User: Which surface of the sulfurtransferase TusA, from Pseudomonadota, does this nanobody cover?

Target: MTPTLELDLTGLKCPLPILRAKKALATLETGQILSVRATDPGAPDDFAAFCRQTGHRLLASGTDNGVFVLVIQHK

Starting nanobody: DVQLVESGGGLVQPGGSLRLSCAASGRTFGIDAMGWFRQAPGKEREFIGAIDWDDGFTYYALSEKGRFTISRDNSKNTLYLQMNSLRPEDTAVYYCAAYVDDESDPFDDEIYWGQGTLVTVSS

Expert: It covers a mostly helical face. The target's Pro15, Leu16, Ile18 and Leu19 form a hydrophobic patch beside the basic Arg20, Lys22 and Lys23, and another helix adds Asp46, Phe50 and Gln53. Numbering is sequential along each chain, not by an antibody scheme. All structures and outcomes here are computed, and none has been checked by experiment.

User: Taking the starting nanobody as the reference, what does D55G in CDR2 do?

Expert: Predicted binding is about unchanged. The binder's Asp55 loses its salt bridge to target Lys22, but its neighbor Asp54 forms one instead, which may compensate. The reference stays.

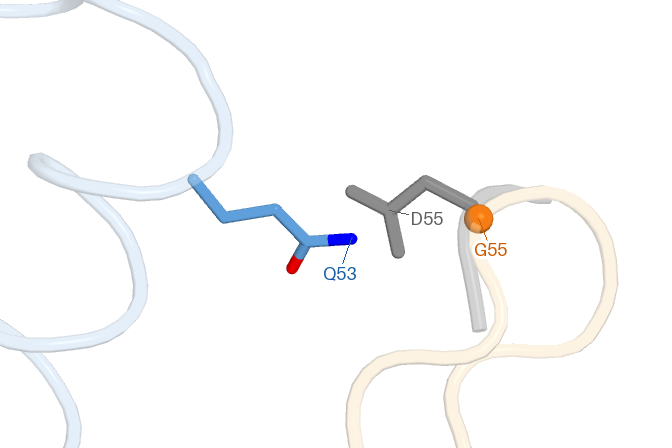
D55G is shown near target Gln53, with the old binder laid onto the new pose, the old residue gray, the new orange and the target's residues blue. Only one of the repeated predictions is pictured each time, with dashes for its possible hydrogen bonds; the description keeps to bonds found in a majority of the models.

User: What about Y99G in CDR3?

Expert: This design is predicted to bind more weakly. The binder's Tyr99 rests against target Pro15 and Leu16, and glycine has no side chain to cover them. That may be the cost, but the new complex is too uncertain to show it.

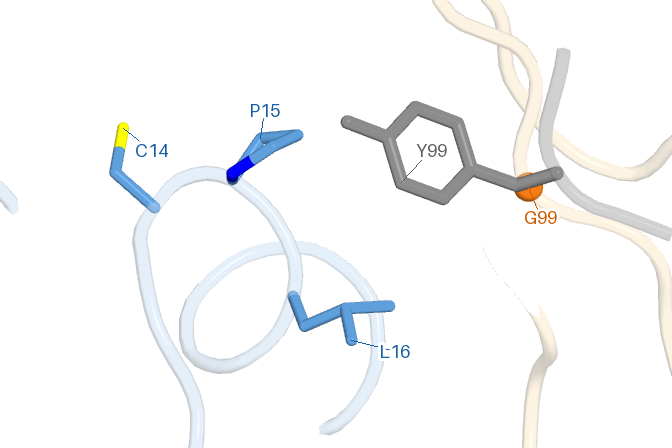
Y99G is shown with target Cys14, Pro15 and Leu16.

User: And D55G/I111L, which adds a CDR3 mutation to the earlier glycine?

Expert: It comes out level in the prediction. The binder shifts, losing the bridge from Asp55 to target Lys22 and the faint touch of Ile111 on target Leu16. New contacts, including binder Tyr99 against target Leu19, may offset this. Neither mutation is kept.

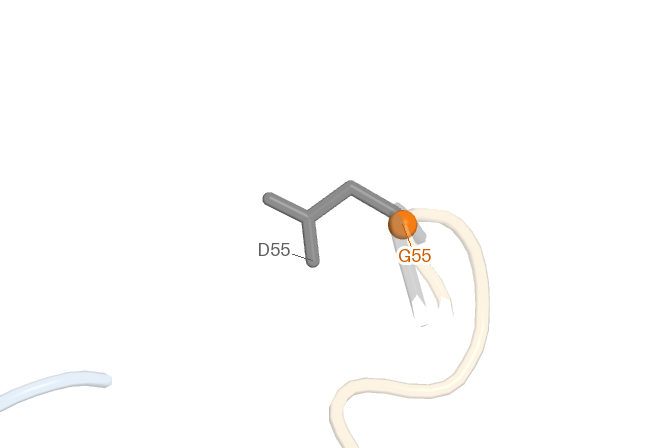
D55G is shown with the old binder laid onto the new pose.

User: What does a bulky residue do there, with D55W?

Expert: The modelled interaction stays about the same. Tryptophan only grazes target Lys22, so the bridge from binder Asp55 appears dispensable whether its replacement is small or large. The reference is unchanged.

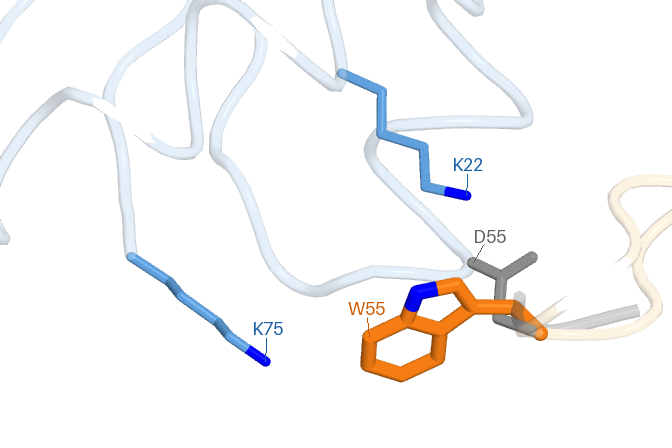
D55W is shown with target Lys22 and Lys75, the old binder laid onto the new pose.

User: How does F57L/D109L fare?

Expert: It is favored by the calculation and becomes the reference. In CDR2, Leu57 keeps the phenylalanine's contacts with target Phe50 and Gln53 but drops Lys22 and Thr54. In CDR3, position 109 trades a salt bridge to target Arg20 for contact with Leu16, Leu19 and Lys23. Binder Tyr59 and Tyr99 also reach target Leu19, while binder Asp32 loses its bridge to target Lys23. Better burial of the hydrophobic patch is a plausible cause, though neither mutation can be credited alone.

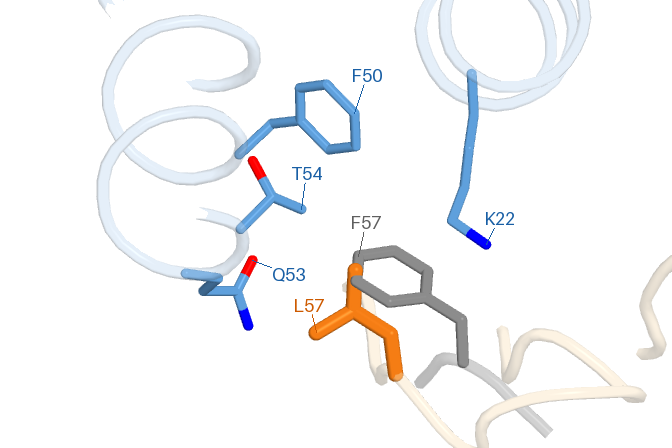
F57L is shown with target Lys22, Phe50, Gln53 and Thr54.

User: What happens with D52E in CDR2?

Expert: It comes out behind in the prediction. Glutamate preserves the salt bridge to target Lys22, but binder Thr58 loses its backbone hydrogen bond to target Gln53, and binder Tyr59 leaves target Leu19 and Phe50. The extra methylene may displace the loop.

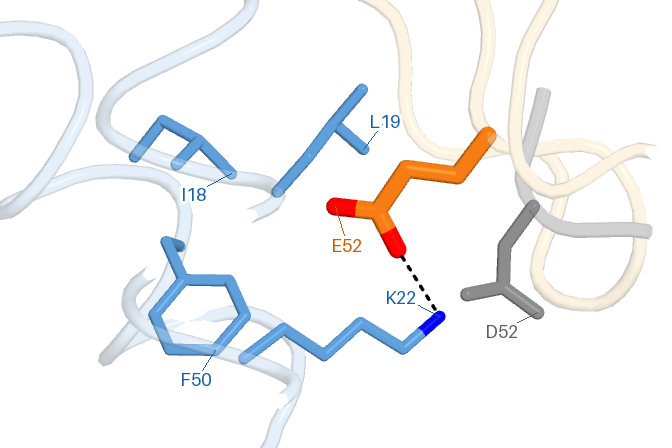
D52E is shown with target Ile18, Leu19, Lys22 and Phe50.

User: And F107L in CDR3?

Expert: This design is predicted to bind more tightly and is the new reference. Phenylalanine touches target Leu5, Lys23, Ala24 and Thr27. Leucine retains Lys23 and Ala24, along with the backbone hydrogen bond to target Arg20. The smaller side chain may fit more comfortably, but the contacts alone do not explain the gain.

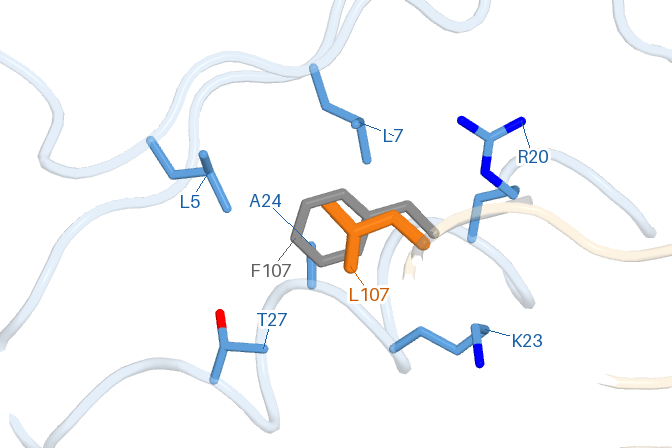
F107L is shown with target Leu5, Arg20, Lys23, Ala24 and Thr27.

User: What does T58L do in CDR2?

Expert: The calculation finds little difference, so threonine stays. Position 58 hydrogen-bonds to target Gln53 through its backbone, which leucine also does.

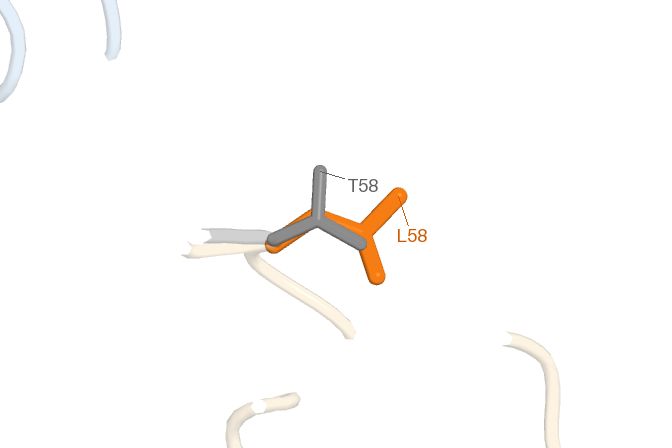
T58L is shown in close-up.

User: How about L107E?

Expert: The modelled interaction gets much weaker. Leucine lies against target Lys23 and Ala24 with its backbone bonded to Arg20, whereas glutamate only brushes Arg20 and Lys23. Despite the nearby positive charges, this spot seems to suit a nonpolar side chain.

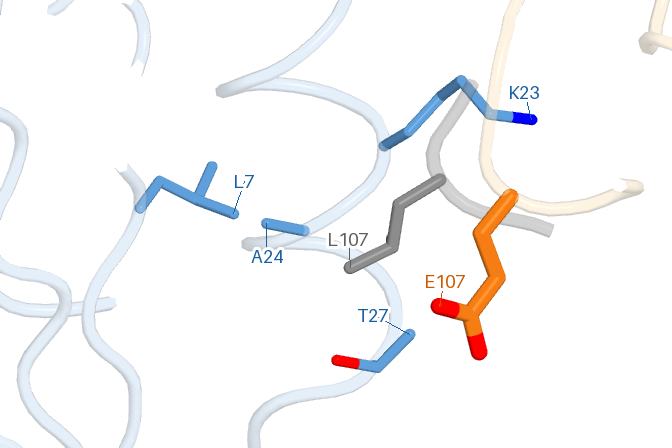
L107E is shown with target Leu7, Lys23, Ala24 and Thr27.

User: And T58S?

Expert: It is disfavored by the calculation. The backbone bond to target Gln53 disappears, leaving serine without a lasting contact. Since threonine and leucine both keep that bond, some side-chain bulk may help position the backbone.

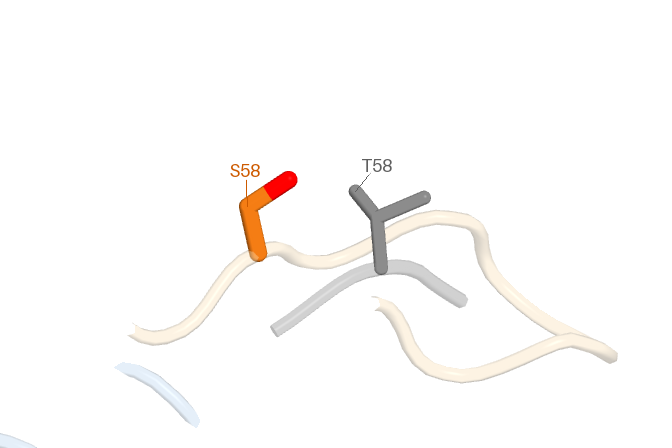
T58S is shown in close-up.

User: What about its CDR2 neighbor, with Y59W?

Expert: This design falls far behind in the prediction. Tryptophan keeps the tyrosine's contacts with target Ile18 and Leu19 and adds Pro15, so the contacts do not account for the drop. The larger ring may crowd the site.

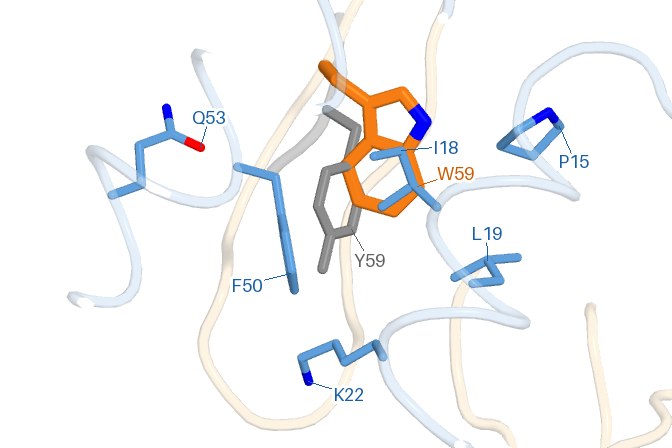
Y59W is shown with target Pro15, Ile18, Leu19 and Phe50.

User: How does Y99K fare?

Expert: It is predicted to bind far more weakly, and the binder cannot be placed reliably. The tyrosine covers target Pro15, Leu16 and Leu19, where a charge would probably be costly to bury. Together with the glycine result, this suggests that the ring matters.

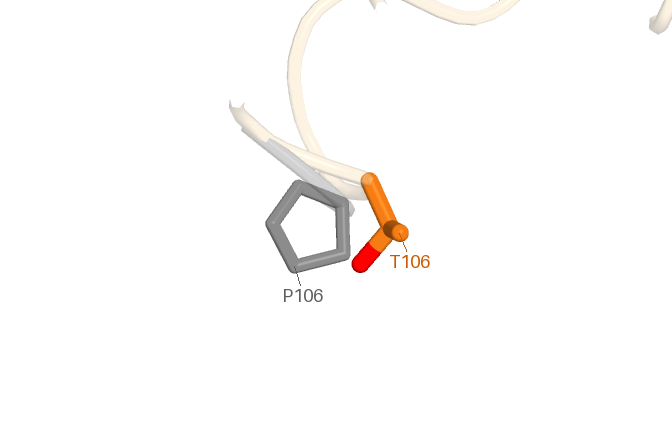
Y99K is shown with target Pro15, Leu16 and Leu19.

User: What does P106T do in CDR3?

Expert: The modelled interaction gets weaker.

User: What does D32Y do in CDR1?

Expert: It comes out ahead in the prediction.User: Taking P106T first, how does it compare with Y99K?

Expert: Its predicted loss is smaller, and neither mutation is kept. Proline and threonine at binder position 106 both make a backbone hydrogen bond to target Lys23, so the contacts offer no clear reason. Proline's rigidity may help shape the loop, whereas the lysine at binder position 99 replaces a ring that lies directly on the target.

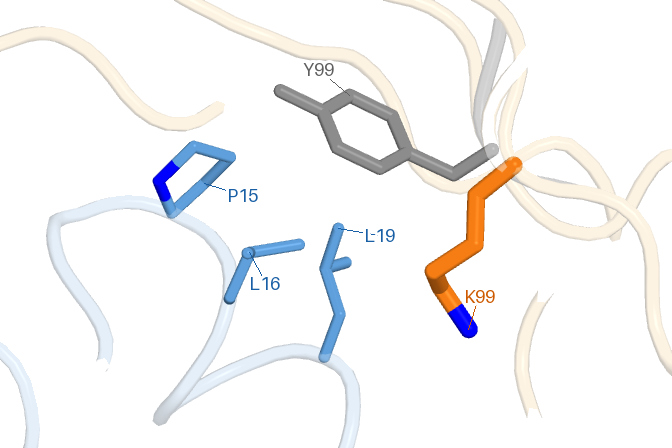
This close-up shows Y99K with target Pro15, Leu16 and Leu19, whereas the preceding one in fact shows P106T.

User: And what lies behind the D32Y result?

Expert: In the previous reference, binder Asp32 scarcely reaches target Lys23. Tyrosine lies against target Leu19 and Lys23 and hydrogen-bonds to the Lys23 backbone, probably extending the cover over the hydrophobic patch. This design becomes the reference.

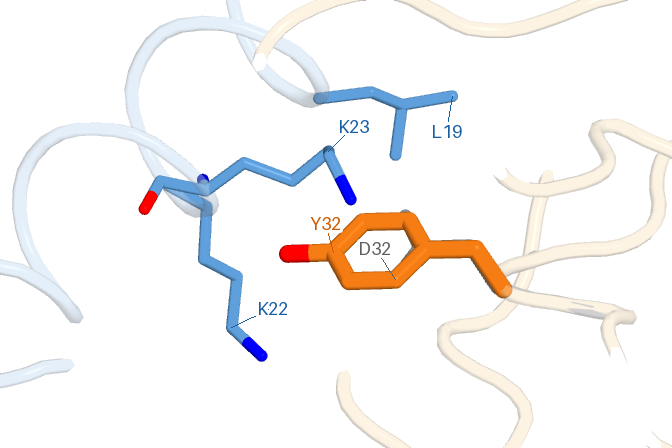
D32Y is shown with target Leu19, Lys22 and Lys23.

User: What happens with D52L?

Expert: The calculation disfavors it. Leucine touches target Leu19 and Lys22 but cannot form the aspartate's salt bridge to Lys22. With glutamate also behind, the position appears to need both a negative charge and a short reach.

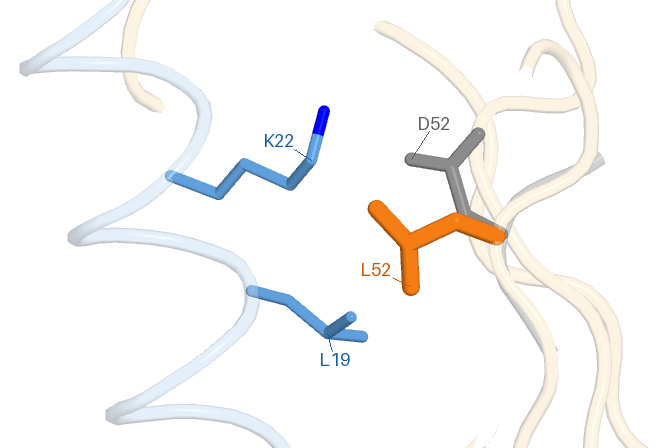
D52L is shown with target Leu19 and Lys22.

User: And Y99F/L109W?

Expert: Predicted binding is much weaker. Binder Phe99 keeps target Leu16 and Leu19 but loses Pro15. Binder Trp109 abandons target Leu16, Leu19 and Lys23 for Leu12 and Arg20, and binder Tyr32 loses its hydrogen bond. Tryptophan may be too large for the leucine's place, but the two mutations cannot be separated.

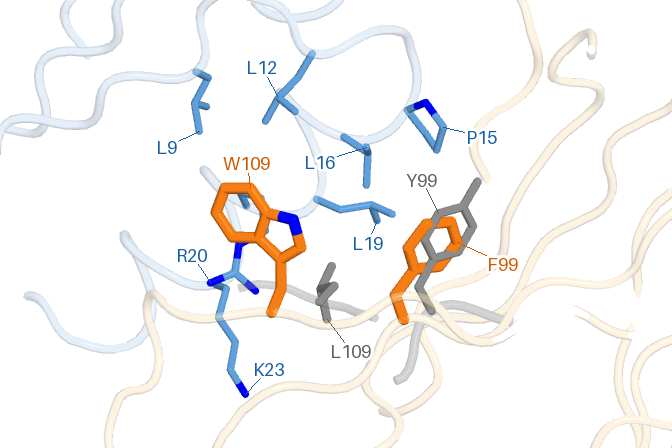
Y99F/L109W is shown with target Leu12, Pro15, Leu16, Leu19, Arg20 and Lys23.

User: What does L109E do?

Expert: It is strongly disfavored by the calculation. Glutamate keeps target Leu16 and bridges to Arg20, but gives up Leu19 and Lys23. Binder Asp108 also loses its own bridge to target Arg20, so the design seems to sacrifice nonpolar contact merely to exchange one bridge for another.

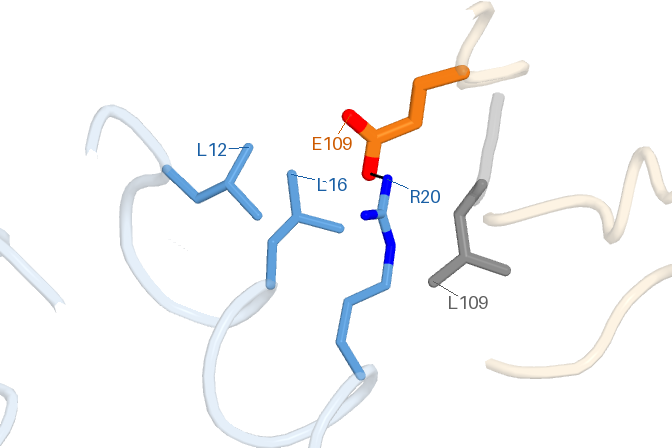
L109E is shown with target Leu12, Leu16 and Arg20, the old binder laid onto the new pose.

User: How about D52R/D101S, in CDR2 and CDR3?

Expert: It comes out far behind in the prediction, with no dependable structure for the complex. The two aspartates bridge to target Lys22 and Lys23, respectively. Both charges are removed and arginine may repel the lysines, though each mutation's share is unknown.

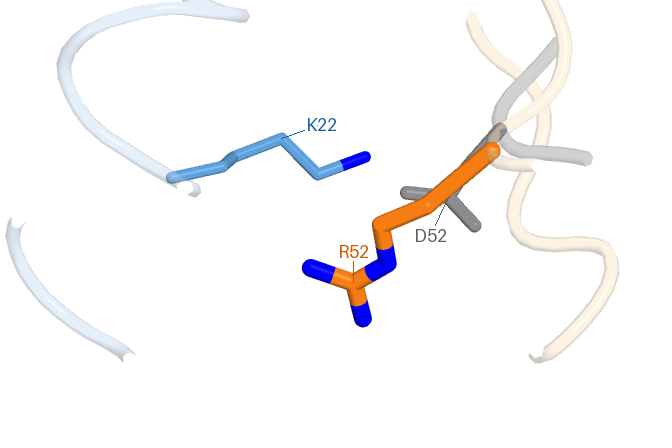
D52R is shown with target Lys22.

User: And L107E, now with Tyr32 in the binder?

Expert: The modelled interaction gets weaker, though less sharply than before. Glutamate keeps the backbone bond to target Arg20 this time but loses Ala24, and binder Leu109 leaves target Leu16. This again suggests a preference for nonpolar contact.

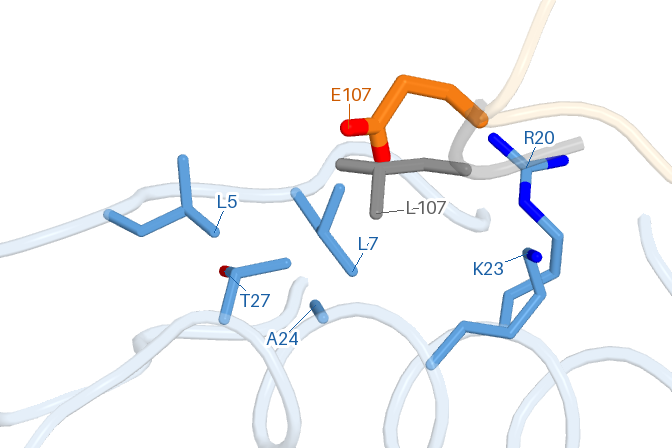
L107E is shown with target Arg20, Lys23, Ala24 and Thr27.

User: Which design is best overall?

Expert: The one carrying D32Y/F57L/F107L/D109L. It is predicted to bind far more tightly than the starting nanobody, and its interface is modelled with confidence.

Final nanobody: DVQLVESGGGLVQPGGSLRLSCAASGRTFGIYAMGWFRQAPGKEREFIGAIDWDDGLTYYALSEKGRFTISRDNSKNTLYLQMNSLRPEDTAVYYCAAYVDDESDPLDLEIYWGQGTLVTVSS

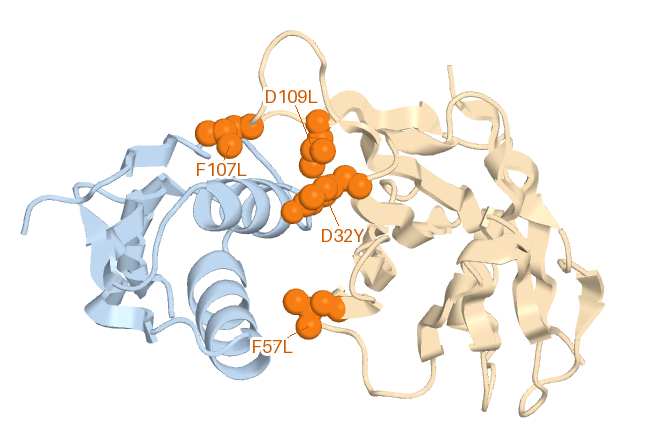
The whole final complex is shown with the target pale blue, the binder pale orange and the side chains that differ from the start as orange spheres.

User: What does this target want from a binder?

Expert: The predictions favor covering the target's hydrophobic patch around Leu16 and Leu19 with binder Tyr32, Tyr59, Tyr99 and Leu109. Around that core, binder Leu57 meets target Phe50, and binder Leu107 meets target Ala24. The binder's Asp52, Asp101 and Asp108 pair with target Lys22, Lys23 and Arg20, respectively, with the clearest evidence for the short acid at 52. Binder Thr58 and Pro106 supply backbone hydrogen bonds, while position 55 tolerates change.

The calculation disfavors placing a charge at binder positions 99, 107 or 109, enlarging 59 to tryptophan, lengthening or neutralizing 52, shrinking 58 or 99, and swapping Pro106 for threonine. Overall, it favors well-sized hydrophobic side chains on the patch, with acids facing the basic rim.